# Side-chain swaps in a nanobody against a Kangiella NlpE domain protein

The target is an NlpE C-terminal OB domain-containing protein from Kangiella, and the binder is a 124-residue nanobody.

Target sequence: MKTLIKVISIGVVIAMTQSCSIFEQSTSPVNATTSVTKGSYMYGSEVSSFQPCGTEKELWVIGDETITGELHNDYMEMVEKPYEQVFVRFRGHQLEKANEGFAADYDGQFKVTEVVTMQKDDICQ

Starting nanobody: QVQLQESGGGLVQAGGSLRLSCATSTHIDDFYSMAWFRQAPGKEREFVAVLAVASGRTDYANSVKNRFTISRDNAKNTVYLQMNSLKPEDTAVYYCAASRGFGGGSYLESYRNWGQGTQVTVSS

The target site combines strand residues such as Tyr43, Ile62 and Lys111, helical residues such as Glu65, His72 and Phe102, and loops carrying Ser45, Glu46, Asp64 and Glu100. Numbering runs sequentially along each chain, without an antibody scheme. All structures and outcomes here are computed, and none is measured. Each trial modifies the working design, the best so far, and is compared with it.

## Y32N

Binder Tyr32, in CDR1, lies against target His72 and hydrogen-bonds to it. With asparagine here, the design comes out far ahead in the prediction. Asn32 keeps the hydrogen bond without the packing, and binder Phe102 now reaches target Met76. The smaller side chain may give CDR3 room to settle. Y32N enters the working design.

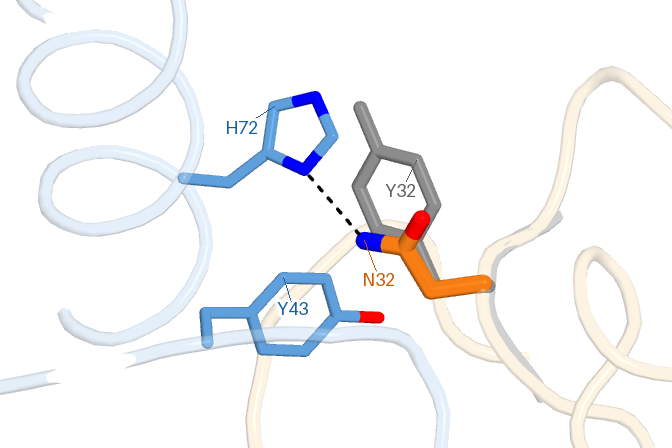
Y32N beside target Tyr43 and His72, with the old side chain gray, the new one orange and target residues blue. The close-ups each come from a single predicted structure, whose polar contacts are dashed; some don't hold up in repeat predictions, and the text doesn't count them.

## S110P+R112K

In CDR3, Ser110 hydrogen-bonds to the target's Gly63 backbone, while Arg112 forms a salt bridge with target Asp64 and hydrogen bonds with Glu65 and Thr66. The modelled interface deteriorates sharply. The nanobody shifts, Pro110 only grazes target Tyr43, and Lys112 finds no lasting partner. Losing either the hydroxyl or the guanidinium could release this stretch of the loop.

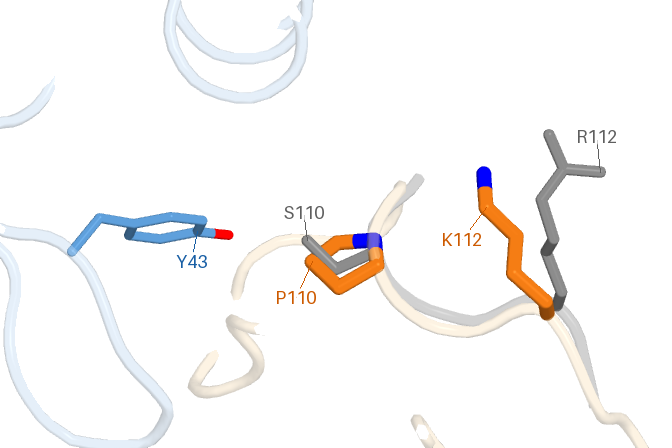
S110P+R112K near target Tyr43, with the old binder laid onto the new pose.

## R100K+G103M

Arg100 of CDR3 bonds through its backbone to target Glu65, and Gly103 skims target Ser48, Trp60, Val61 and Ile62. The pair is far inferior by the score. Met103 packs against target Tyr43, Ser45, Trp60 and Phe102, but Lys100 lacks the Glu65 bond and binder Phe102 loses its bonds to target Thr68. The added bulk may displace the loop, although neither swap is tested alone.

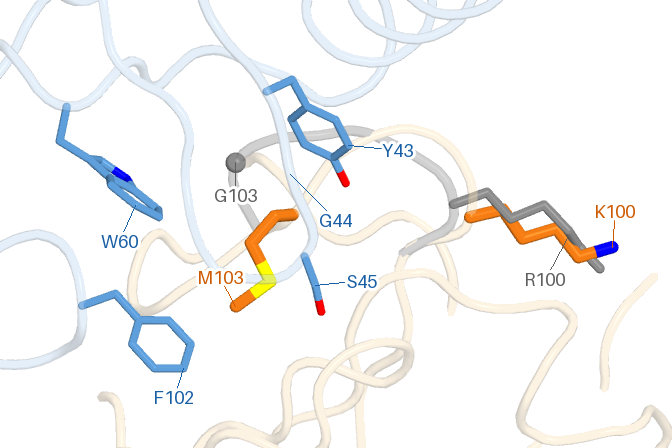
R100K+G103M with target Tyr43, Ser45, Trp60 and Phe102, the old binder overlaid on the new pose.

## A54R+R112K

Ala54, in CDR2, makes a backbone hydrogen bond to target Ser45, and binder Arg112 engages target Asp64 through Thr66. Together the swaps are predicted to impair binding. Arg54 adds no contact, while Lys112 holds Glu65 and Thr66 but forms no salt bridge. Positive charge alone may not replace arginine's broad guanidinium, though Arg54 could share the cost.

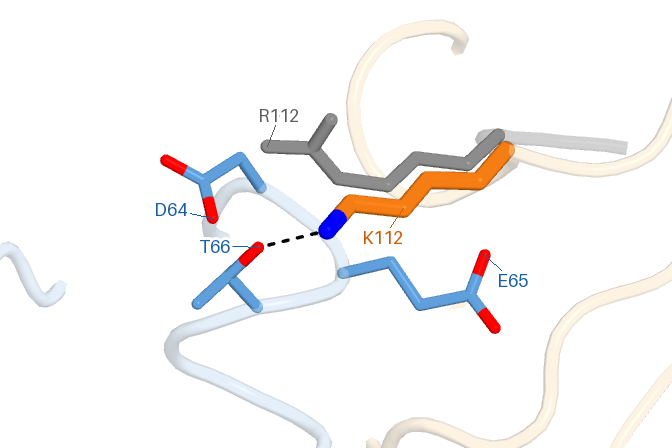
R112K with target Asp64, Glu65 and Thr66.

## F102P

The binder's Phe102, in CDR3, rests on target Tyr41, Tyr43, Leu71, His72, Tyr75 and Met76, with its backbone bonded to Thr68. Proline comes out about level in the prediction and is not adopted. It covers a smaller target patch of Tyr43, Thr68, Leu71 and His72. Binder Asn32 turns from target His72 to Tyr43, the binder's Arg100 backbone from Glu65 to His72, and its Arg112 salt bridge from Asp64 to Glu65. These exchanges may offset the lost aromatic packing.

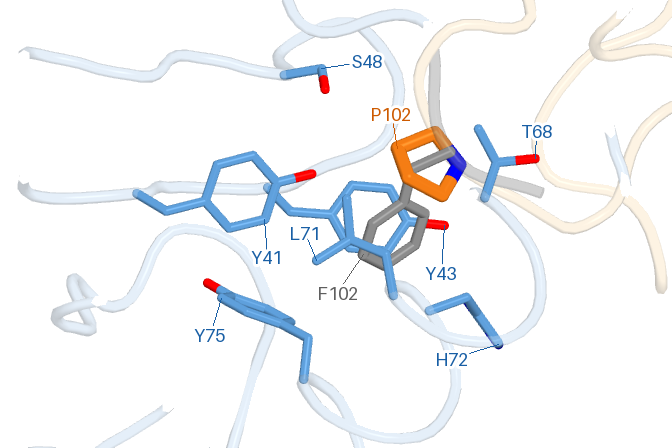
F102P among target Tyr41, Tyr43, Thr68, Leu71, His72 and Tyr75.

## R100L

Leucine replaces binder Arg100, whose backbone bonds to target Glu65. The variant comes out behind in the prediction. Leu100 merely brushes target His72, binder Asn32 loses its bond to that histidine, and the binder's Arg112 salt bridge moves to Glu65. The loop seems to give up hydrogen bonds for little in return.

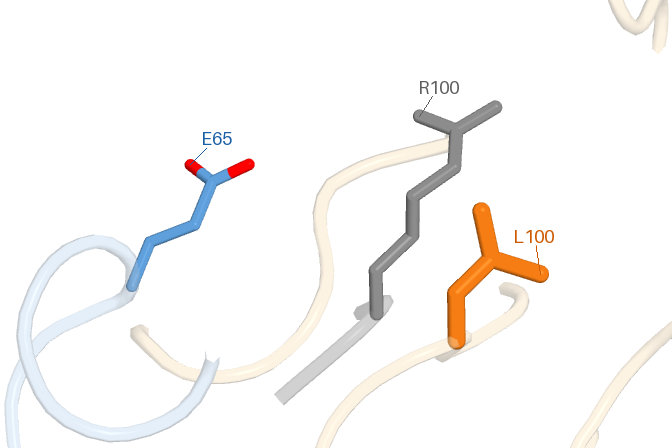
R100L beside target Glu65.

## R112D

This swap reverses the charge of binder Arg112, the partner of target Asp64, Glu65 and Thr66. It is predicted to impair binding severely. Asp112 makes no stable contact, the nanobody shifts, and framework Phe47 leaves target Glu100 and Gly101. Repulsion from the acidic Asp64 and Glu65 is the likely cause.

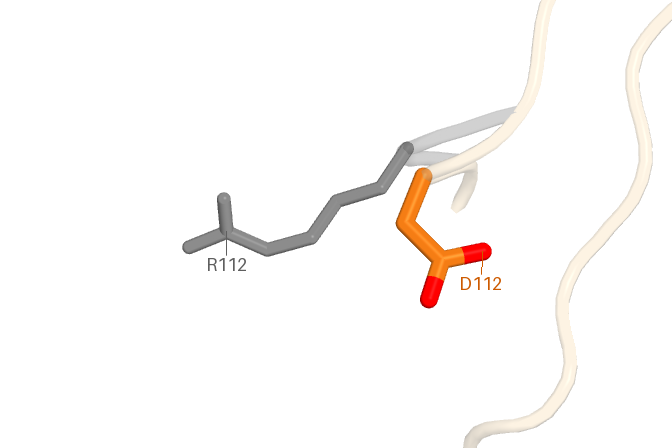
R112D, with the old binder superimposed on the new pose.

## S55Y

Ser55 of CDR2 hydrogen-bonds to target Ser45 and Glu46. With tyrosine in its place, the modelled interface deteriorates. The ring leans on Ser45 without making those bonds, and binder Ala54 loses its own bond to Ser45. A short side chain probably suits this close polar contact.

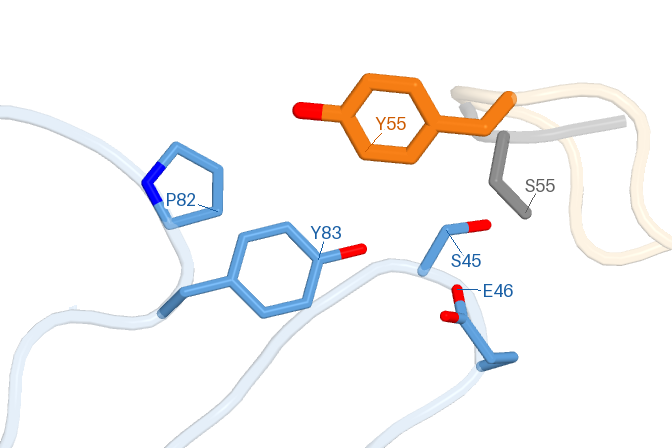
S55Y with target Ser45, Glu46, Pro82 and Tyr83.

## T58P+E109R

Thr58 in CDR2 lightly contacts target Phe102, and Glu109 in CDR3 forms a salt bridge with target Lys111. The double swap falls far behind in the prediction, and the nanobody cannot be placed reliably. Proline may distort the backbone, arginine may repel Lys111, or both.

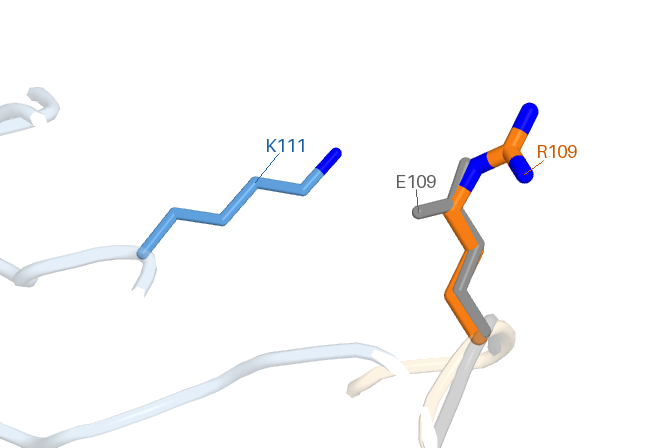
E109R near target Lys111, with the variant laid onto the earlier design's pose.

## V50A

Val50, in CDR2, packs against the ring of target Phe102. Alanine is greatly inferior by the score. No dependable binding geometry emerges, which suggests that valine's methyl groups fill an important hydrophobic space.

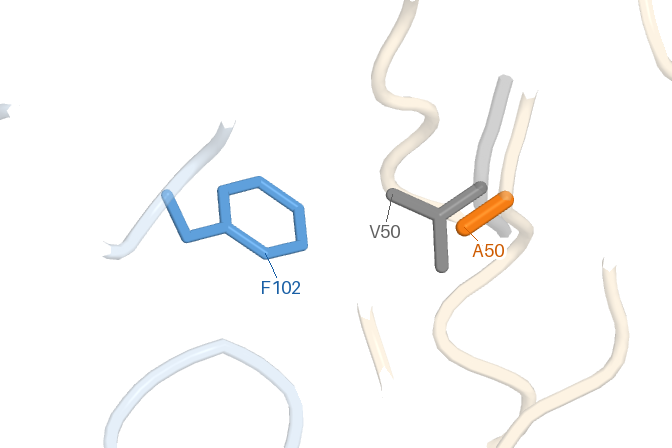
V50A beside target Phe102.

## V50E

Glutamate now takes the place of the same valine against target Phe102. The modelled interface deteriorates drastically, again leaving the pose uncertain. Burying a carboxylate against an aromatic ring is probably costly, so both size and nonpolar character appear to matter here.

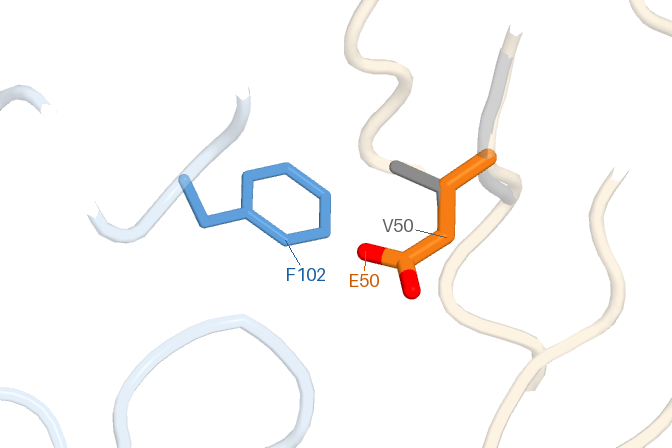
V50E beside target Phe102, with the variant overlaid on the earlier design's pose.

## R100L+F102P

Two CDR3 swaps return together, replacing Arg100, backbone-bonded to target Glu65, and binder Phe102, which spans the patch around target Tyr43 and His72. The combination is predicted to improve binding and joins the working design. The Leu100 backbone bonds to His72, while Pro102 sits on target Tyr43, Thr68, Leu71 and His72. Binder Asn32 moves to Tyr43, and target Glu65 gains a backbone bond with binder Glu109 and takes over the salt bridge with binder Arg112. Since leucine alone is unfavorable and proline alone neutral, proline may set a loop shape that accommodates leucine.

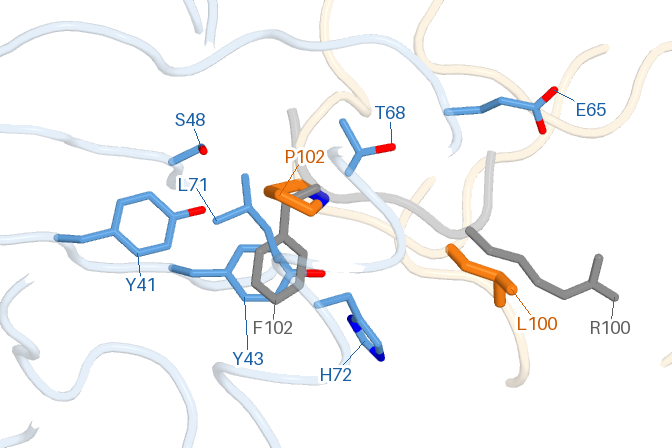
R100L+F102P among target Tyr43, Glu65, Thr68, Leu71 and His72.

## A54L

Binder Ala54 meets target Ser45 through a backbone hydrogen bond. Leucine is inferior by the score. It keeps that bond and reaches target Pro82 and Tyr83, but binder Ser55 loses its backbone bond to Ser45. The extra packing apparently fails to repay the disturbance to CDR2.

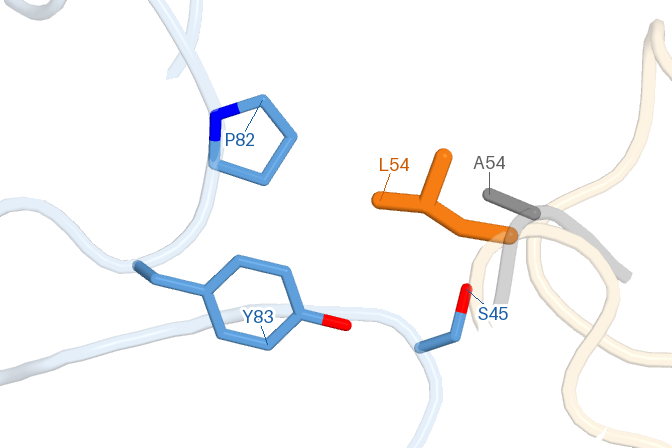
A54L with target Ser45, Pro82 and Tyr83.

## A54L+R112A

The same swap beside target Ser45 is paired with truncation of binder Arg112, which now packs and pairs its charge with target Glu65. This design comes out behind in the prediction. Ala112 still touches Glu65 but cannot form a salt bridge. Leu54 contacts target Ser45 and Pro82, and binder Ser55 again loses its backbone bond. Either loss could contribute.

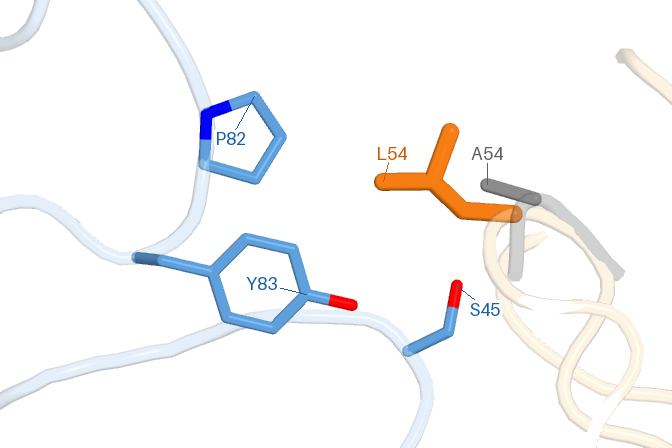
A54L in the double variant, near target Ser45, Pro82 and Tyr83.

## S33V+A54L

Ser33 of CDR1 has no consistent target contact, while binder Ala54 bonds to target Ser45. Swapping both is predicted to impair binding greatly. Val33 grazes Ser45, and binder Asn32 and Leu54 press against it. Binder Ser55 loses its backbone bond, and binder Arg57 its salt bridge with target Glu46. The drop exceeds that of A54L alone, suggesting that branched valine adds crowding, at least alongside Leu54.

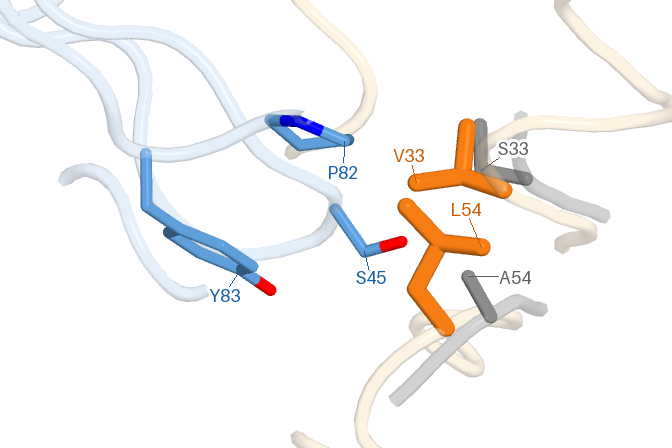
S33V+A54L with target Ser45, Pro82 and Tyr83.

## Y32N+R100L+F102P and the target's preferences

The best design overall carries Y32N+R100L+F102P. It comes out far ahead of the start in the prediction, and its interface is modelled with moderate confidence.

Final nanobody: QVQLQESGGGLVQAGGSLRLSCATSTHIDDFNSMAWFRQAPGKEREFVAVLAVASGRTDYANSVKNRFTISRDNAKNTVYLQMNSLKPEDTAVYYCAASLGPGGGSYLESYRNWGQGTQVTVSS

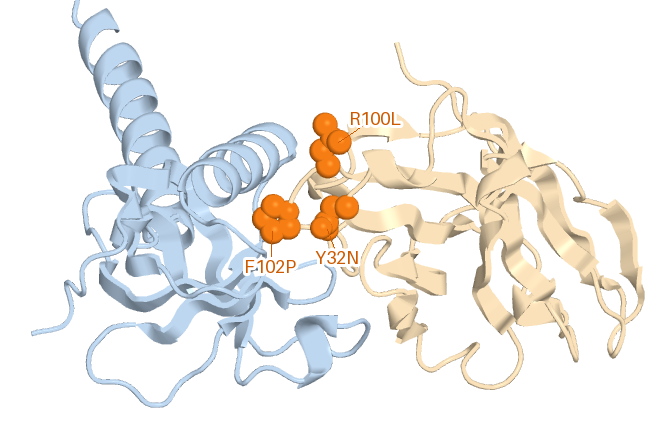
The whole final complex, with the target pale blue, the binder pale orange and the Y32N+R100L+F102P side chains as orange spheres.

The predictions favor hydrophobic cover for target Phe102, with valine at binder position 50 supported by Ala52, Arg57 and Asp59. Around target Ser45 and Glu46, they favor the binder's small Ser33, Ala54 and Ser55 and its Arg57 salt bridge. Near target Tyr43 and His72, they prefer asparagine to tyrosine at binder position 32, and Leu100 and Pro102 as a pair. Along target Ile62 to Glu65, binder Tyr107, Glu109, Ser110 and Arg112 carry the interface, with arginine complementing the acidic surface.

They disfavor a smaller or acidic residue at position 50, bulk at 54 or 55, and negative charge at 112. Proline at 58 or 110, methionine at 103 and arginine at 109 are also suspect, though tested only in pairs. On this target, added packing tends not to help predicted binding when it costs existing hydrogen bonds.